Nanobody variants against a Bradyrhizobium DUF3072 domain-containing protein

The starting design was a nanobody (VHH) that sat with its three binding loops against two helical stretches, and the loop residues next to them, of a DUF3072 domain-containing protein from Bradyrhizobium. The structures and binding effects described here, however plausible, were computed and not measured.

Target sequence, possibly one domain of the protein: MSMAAVKFGGVTERIQGQMTRAQAARLRSLAEEAYQPNQYARDLTFEEAERRINSLRAEIALADSF

Starting design: QLQLVESGGGLVQAGGSLRLSCTASGRIYLMGWFRQGPGKEREFVASIRWSLGRTYYADSVKGRFTISRDNAKNTLYLQMNSLKSEDTAVYYCAKAENPLIPLRRLSVGSFDVWGKGTRVTVSS

Co-folded model of the target and the binder:
Amino acid sequence: MSMAAVKFGGVTERIQGQMTRAQAARLRSLAEEAYQPNQYARDLTFEEAERRINSLRAEIALADSF
Amino acid sequence: QLQLVESGGGLVQAGGSLRLSCTASGRIYLMGWFRQGPGKEREFVASIRWSLGRTYYADSVKGRFTISRDNAKNTLYLQMNSLKSEDTAVYYCAKAENPLIPLRRLSVGSFDVWGKGTRVTVSS
């Protein structure tokens, strides 16, 4: 898990973790497969990387339906 | 071809099972199995979208054959159950370099890299 909790002034604030190595490899491969290389970036959060991964998977699955 | 190595073929009695393997090198988007029976043209058997694990089968093998992959080993499998004499053929694994071809519209021309084939003989 790449997420962490940080206390600030007595208030717990979540800091979003960076995209993991596994996410990066998956995203890069899916972006290439879908001909959308601009969907890969190095500075994505864990959540944004997951969102793009899911979106690309859905696009490839839709293309396979036709 | 240098990138694809099949194994697992042999002689088996009708009703029996065999598992074929195909080890690939390089990036994989779409792979499939084809077969060529005596005096016949090469025909589609099954395909898999590597990234998603989605599969498609020829009607003649649905329910009897299962295509699968092991991403860590870059290996494609074909589990063949309830074999019939009609399944006698040389089985080829194939890899497409172009990922845009839909899983359900695959033909011999859809694939760029081919194995040398492995012979399956089903005796009655």

Numbering runs sequentially along each chain, without an antibody scheme. In the binder's first loop, CDR1, R27 formed a salt bridge with target E32, and Y29 lay against target E33. In CDR2, R49 formed salt bridges with target E33 and D64 and rested on I60, linking the two helical stretches. Binder S51 hydrogen-bonded to target E33 and made a backbone hydrogen bond with R57, while binder L52 covered target R57, I60 and A61, and binder R54 also met A61.

In CDR3, P99 lay against target E33 and Y35, and L100 against the same tyrosine. Binder L103 met target D64 through packing and a backbone hydrogen bond. Binder P102 and R105 both leaned on the target's terminal F66, with R105 also hydrogen-bonding to its backbone. Each step was built on the best design so far, the incumbent, and compared with it.

Step 1 was L100K, which improved predicted binding and became the incumbent. The leucine had rested against target Y35, whereas the lysine only grazed it. Elsewhere, binder R27 gained a hydrogen bond to target S29, and binder P102 and R105 lost their packing against target F66. A positive side chain may suit a site near the target's acidic E32 and E33, but the lysine formed no salt bridge, so the source of the gain was unclear.

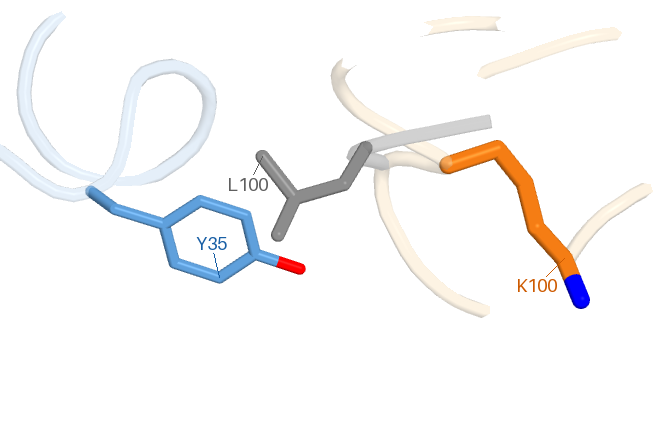
Binder L100K beside target Y35, with the old side chain in gray, the new one in orange and the target in blue. These views use one predicted model apiece and draw its polar contacts as dashes; only those that persist from model to model count as bonds in the text.

For the S51W variant in step 2, the interface was predicted to bind far worse. The serine had hydrogen-bonded to target E33 and R57, and with tryptophan there the binder could not be placed reliably on the target. The large ring probably did not fit this space, and it lacked the hydroxyl that suited E33. S51 was retained.

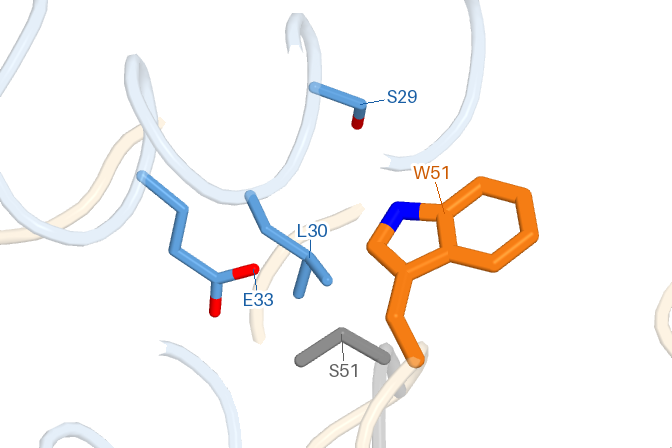
S51W laid onto the earlier design's pose, with target S29, L30 and E33.

Step 3 put R104M on the binder; computed affinity fell far below the incumbent's. This CDR3 arginine had only brushed target F66, yet the variant had no dependable bound structure and was dropped. So light a contact did not explain the loss, although removing a positive charge near the target's acidic end may have contributed.

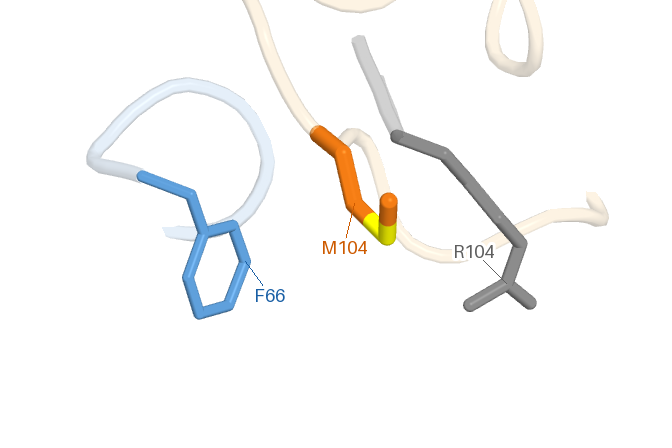
R104M beside target F66.

After R27H in step 4, the predicted affinity was far lower. The arginine had formed a salt bridge with target E32 and hydrogen bonds to both the side chain and backbone of target S29. With histidine, the binder's position became uncertain. Being shorter and mostly uncharged, histidine presumably could not replace that network.

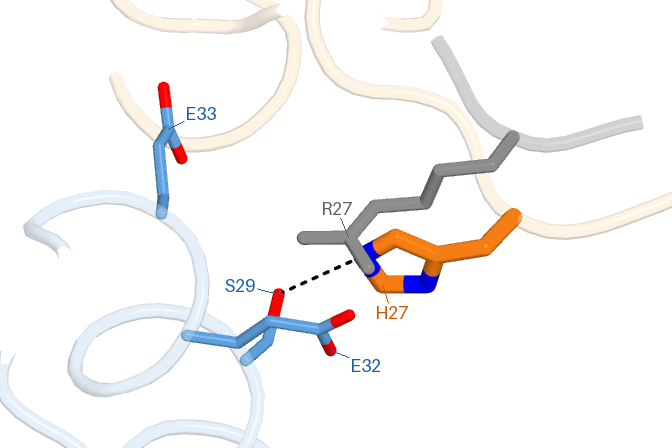
R27H with target S29, E32 and E33.

Step 5 tried R27N, which also greatly worsened predicted binding and left no trustworthy model of the complex. Asparagine can donate hydrogen bonds, but it has neither the reach nor the charge that arginine brought to target S29 and E32. Together, the two replacements suggested that polarity alone was insufficient here, and R27 stayed.

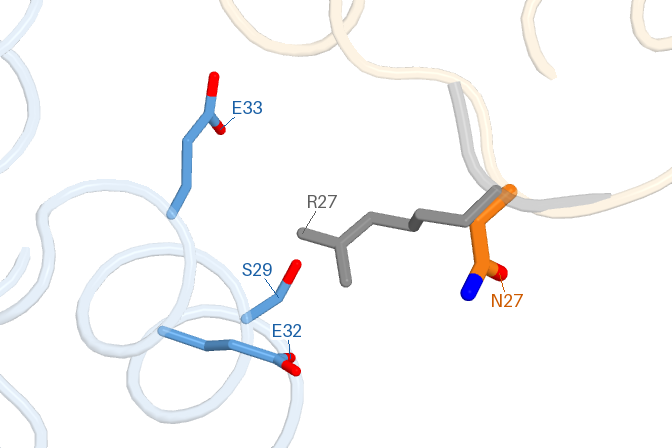
R27N superimposed on the earlier design's pose, with target S29, E32 and E33.

The P99W variant in step 6 was expected to bind far worse and was set aside. Proline had fitted against target E33 and Y35, whereas the variant settled into no clear binding position. Tryptophan may have crowded that surface, or the loss of proline's backbone constraint may have changed the shape of CDR3.

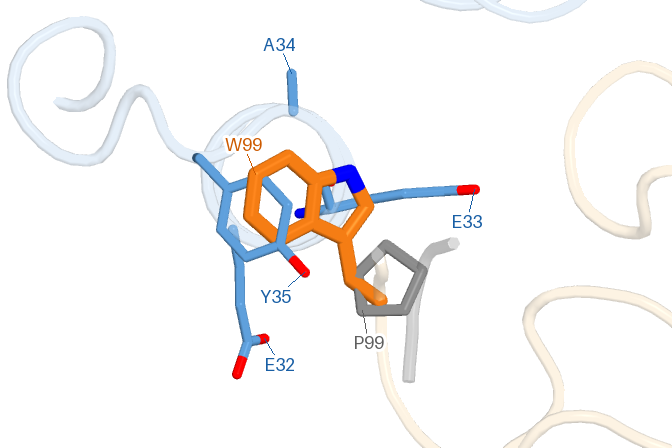
P99W laid onto the earlier design's pose, with target E32, E33, A34 and Y35.

Step 7 introduced L103W, and modelled affinity dropped sharply relative to the incumbent. In that design, the leucine lay against target D64 and its backbone hydrogen-bonded to the backbone of target A63. The variant could not be positioned with confidence, perhaps because the bulky ring kept the loop from approaching so closely. L103 was kept.

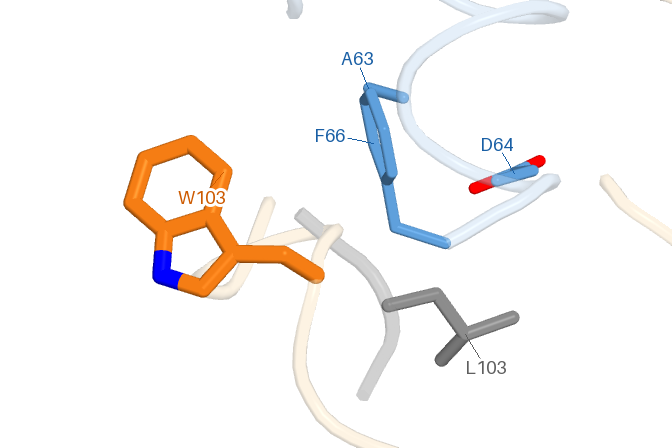
L103W overlaid on the earlier design's pose, with target A63, D64 and F66.

After Y56E in step 8, the computed affinity was much lower. In the incumbent, this tyrosine at the edge of CDR2 lay against target D64 and hydrogen-bonded to it. Glutamate removed the ring and would have brought a negative charge close to that aspartate, where repulsion was likely. No reliable complex emerged, and the incumbent still carried L100K alone.

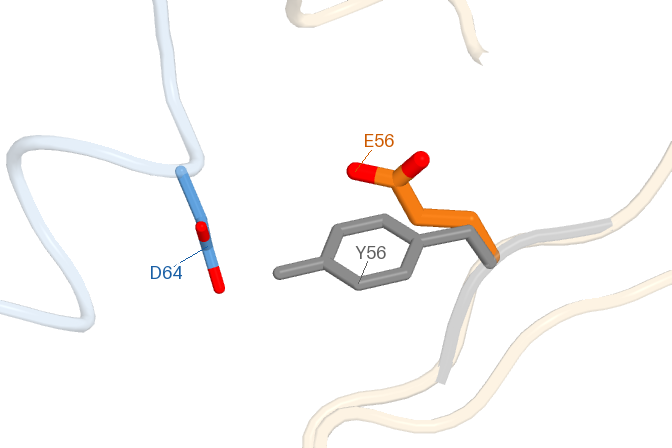
Y56E laid onto the earlier design's pose, with target D64.

Step 9 was R54S, which improved predicted binding. In the incumbent, the CDR2 arginine made only glancing contact with target A61 and S65, and the serine made similarly faint contact with target D64. These contacts offered little explanation, though a long, flexible side chain with no firm partner may have been a liability. The incumbent became R54S+L100K.

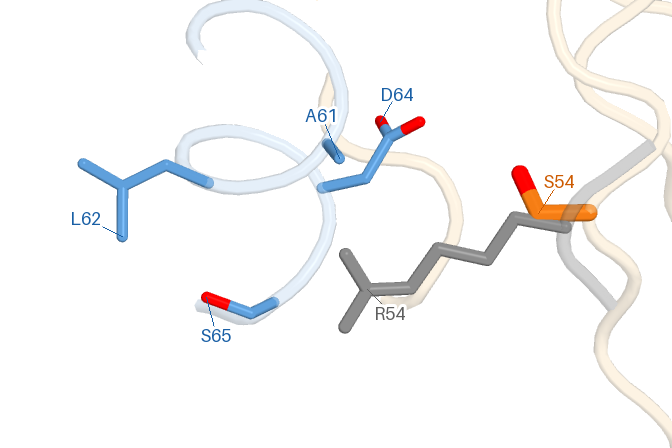
R54S with target A61, L62, D64 and S65.

For the L52D variant in step 10, the interface was predicted to bind far worse. The leucine had covered target R57, I60 and A61, and the variant had no well-defined placement. That patch offers nonpolar surface, including the hydrocarbon stem of R57, so burying a carboxylate there probably cost more than any attraction to the arginine returned.

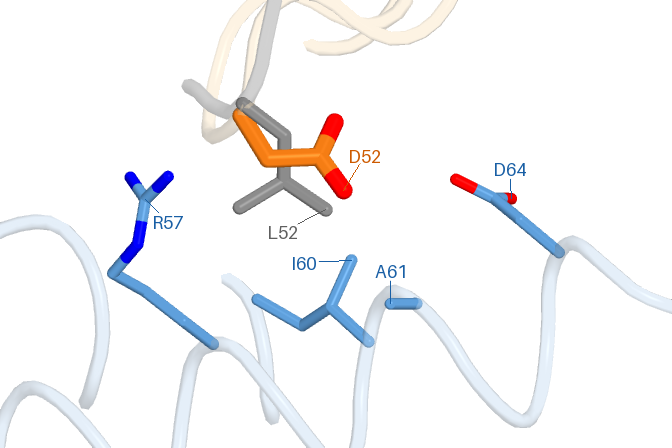
L52D superimposed on the earlier design's pose, with target R57, I60, A61 and D64.

Step 11 placed L52E on the binder; predicted affinity decreased steeply against the incumbent. Glutamate reaches farther than aspartate, but no credible bound arrangement replaced the leucine's contacts. Again the likely problem was a charge against target I60 and A61, with the acidic D64 close by.

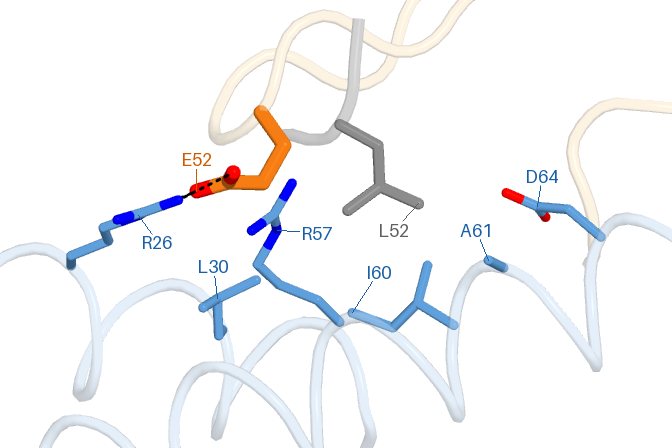
L52E with nearby target residues, including R57, I60, A61 and D64.

After L52F in step 12, the expected affinity was far lower, and the binder's placement was doubtful. Phenylalanine is hydrophobic like leucine, so that property alone did not appear to satisfy target R57, I60 and A61. The larger, flat ring was probably a poor fit. The incumbent kept L52.

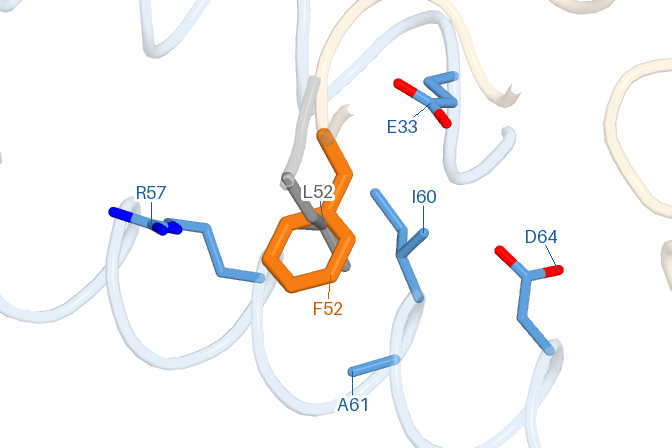
L52F with target E33, R57, I60, A61 and D64.

Step 13 tried L103H, which made predicted binding much worse and was not kept. The leucine had both packing and a backbone hydrogen bond with target D64, while the variant gave no dependable complex. As with tryptophan, a rigid aromatic ring may have disturbed the loop's fit against the end of the target helix.

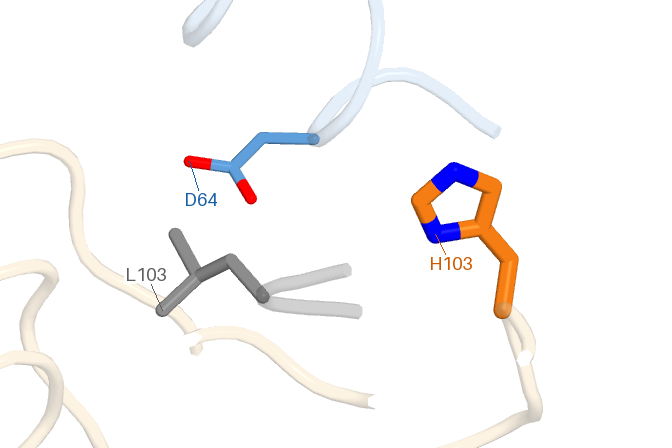
L103H laid onto the earlier design's pose, with target D64.

The G53D variant in step 14 was predicted to bind better. Neither glycine nor aspartate at this CDR2 position kept a consistent contact with the target, so direct interactions did not account for the gain. Aspartate may have steadied the turn that presents binder S51 and L52. The incumbent became G53D+R54S+L100K.

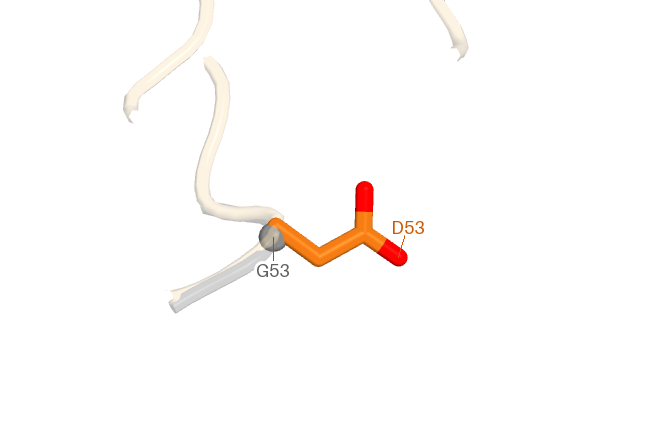
G53D, with no target residue close enough to be drawn.

Step 15 put L52I on the binder; computed affinity decreased relative to the incumbent, and leucine stayed. Isoleucine still covered target R57, I60 and A61, but binder S51 lost its backbone hydrogen bond with target R57, and binder P99 lost its packing against target E33. Branching closer to the backbone may have shifted how the binder sat. The penalty was smaller than for the acidic or aromatic replacements, consistent with a preference for leucine's chemistry as well as its shape.

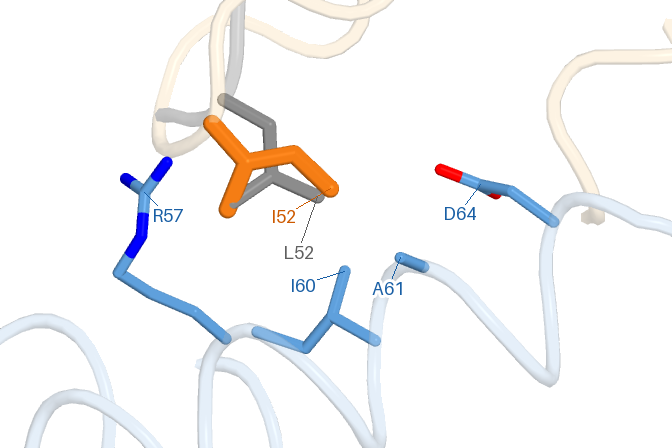
L52I with target R57, I60, A61 and D64.

After K100N in step 16, the predicted affinity was lower, so K100 remained. In this incumbent the lysine lay against target Y35, whereas asparagine only skimmed target E33 and Y35. Lysine had now ranked above both leucine and asparagine, possibly because it combines a hydrocarbon stem for the tyrosine ring with a positive charge near an acidic surface.

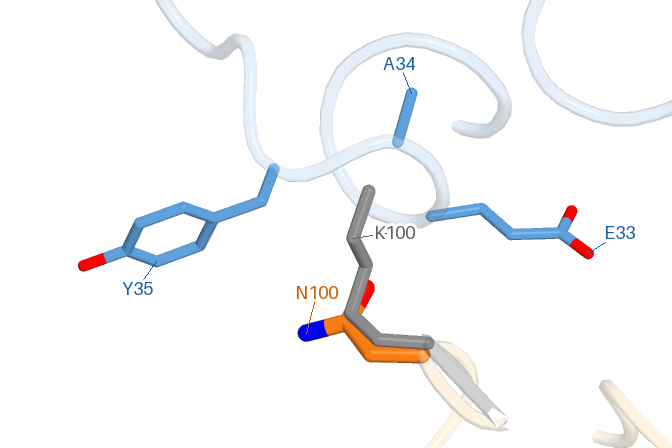
K100N with target E33, A34 and Y35.

Step 17 was R49Y, which severely weakened predicted binding and was discarded. The arginine had paired with both target E33 and D64 while resting on I60, and the variant's binding position was unresolved. Tyrosine can pack and hydrogen-bond but cannot offset two neighboring negative charges, which probably explained the loss.

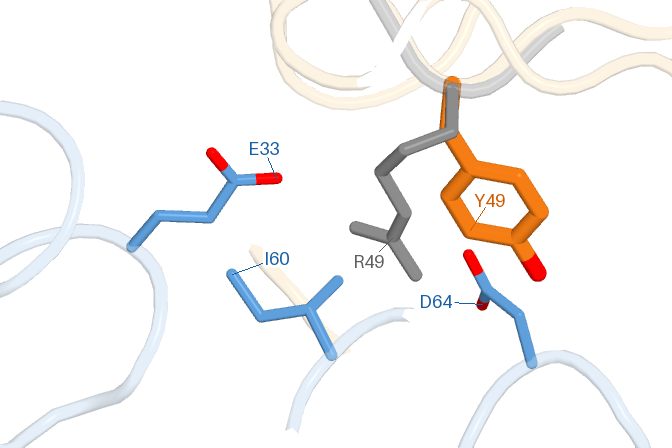
R49Y overlaid on the earlier design's pose, with target E33, I60 and D64.

For L103H in step 18, this time on the incumbent carrying G53D, the interface was again predicted to bind far worse. The leucine's packing and backbone hydrogen bond with target D64 gave way to an unreliable complex. The change in CDR2 apparently did not make histidine acceptable in CDR3, and L103 was retained.

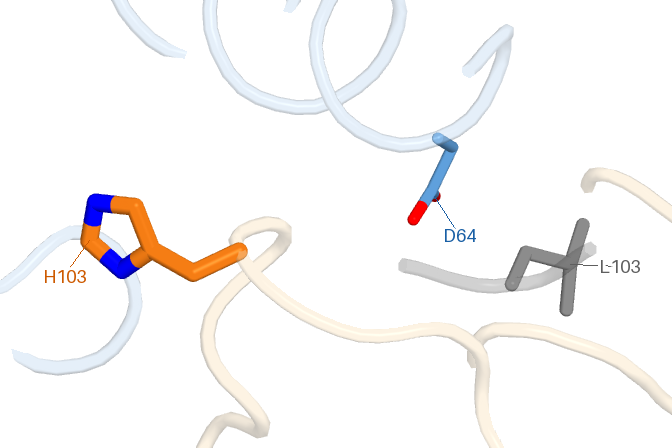
L103H superimposed on the earlier design's pose, with target D64.

The best design of the series was G53D+R54S+L100K. It ranked far above the start in predicted binding, and its interface was modelled with confidence.

Final design: QLQLVESGGGLVQAGGSLRLSCTASGRIYLMGWFRQGPGKEREFVASIRWSLDSTYYADSVKGRFTISRDNAKNTLYLQMNSLKSEDTAVYYCAKAENPKIPLRRLSVGSFDVWGKGTRVTVSS

Most of the starting contacts were present in this design, including those of binder R105 with target F66, although binder positions 54 and 102 no longer made firm contact. In addition, binder R27 lay against target S29 and hydrogen-bonded to it, and binder R104 rested on target D64 and S65, with a hydrogen bond to the S65 backbone.

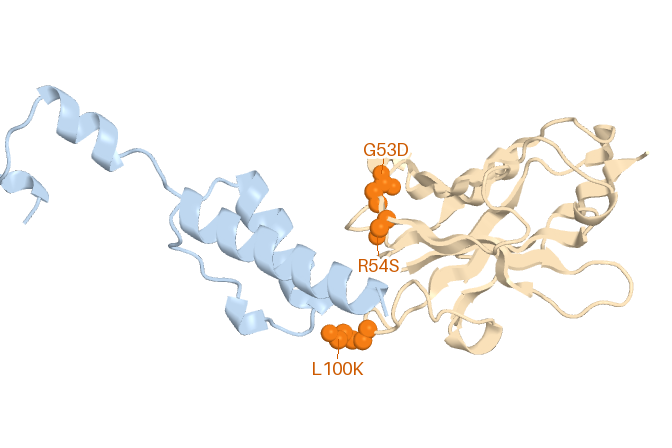
The whole final complex, with the target in pale blue, the binder in pale orange and the side chains that differ from the start as orange spheres.

Overall, the predictions favored a binder that met this target's acidic surface with well-placed arginines: R27 for target S29 and E32, R49 between target E33 and D64, and R104 beside target D64 and S65. They also favored a small hydroxyl-bearing side chain at binder position 51 for target E33, and tyrosine at 56 for target D64. For packing, the preferred binder residues were leucine at 52 against target R57, I60 and A61, leucine at 103 against target D64, and proline at 99 with lysine at 100 beside target Y35. Binder Y29 and R105 also contributed contacts but were never varied.

The predictions disfavored aromatic rings at binder positions 49, 51, 52, 99 and 103, acidic side chains at 52 and 56, and giving up the arginines at 27, 49 or 104. Even isoleucine at 52 carried a cost, as did shortening K100 to asparagine. The substitutions they favored left the central contacts in place and adjusted the periphery, with aspartate at 53, serine at 54 and lysine at 100.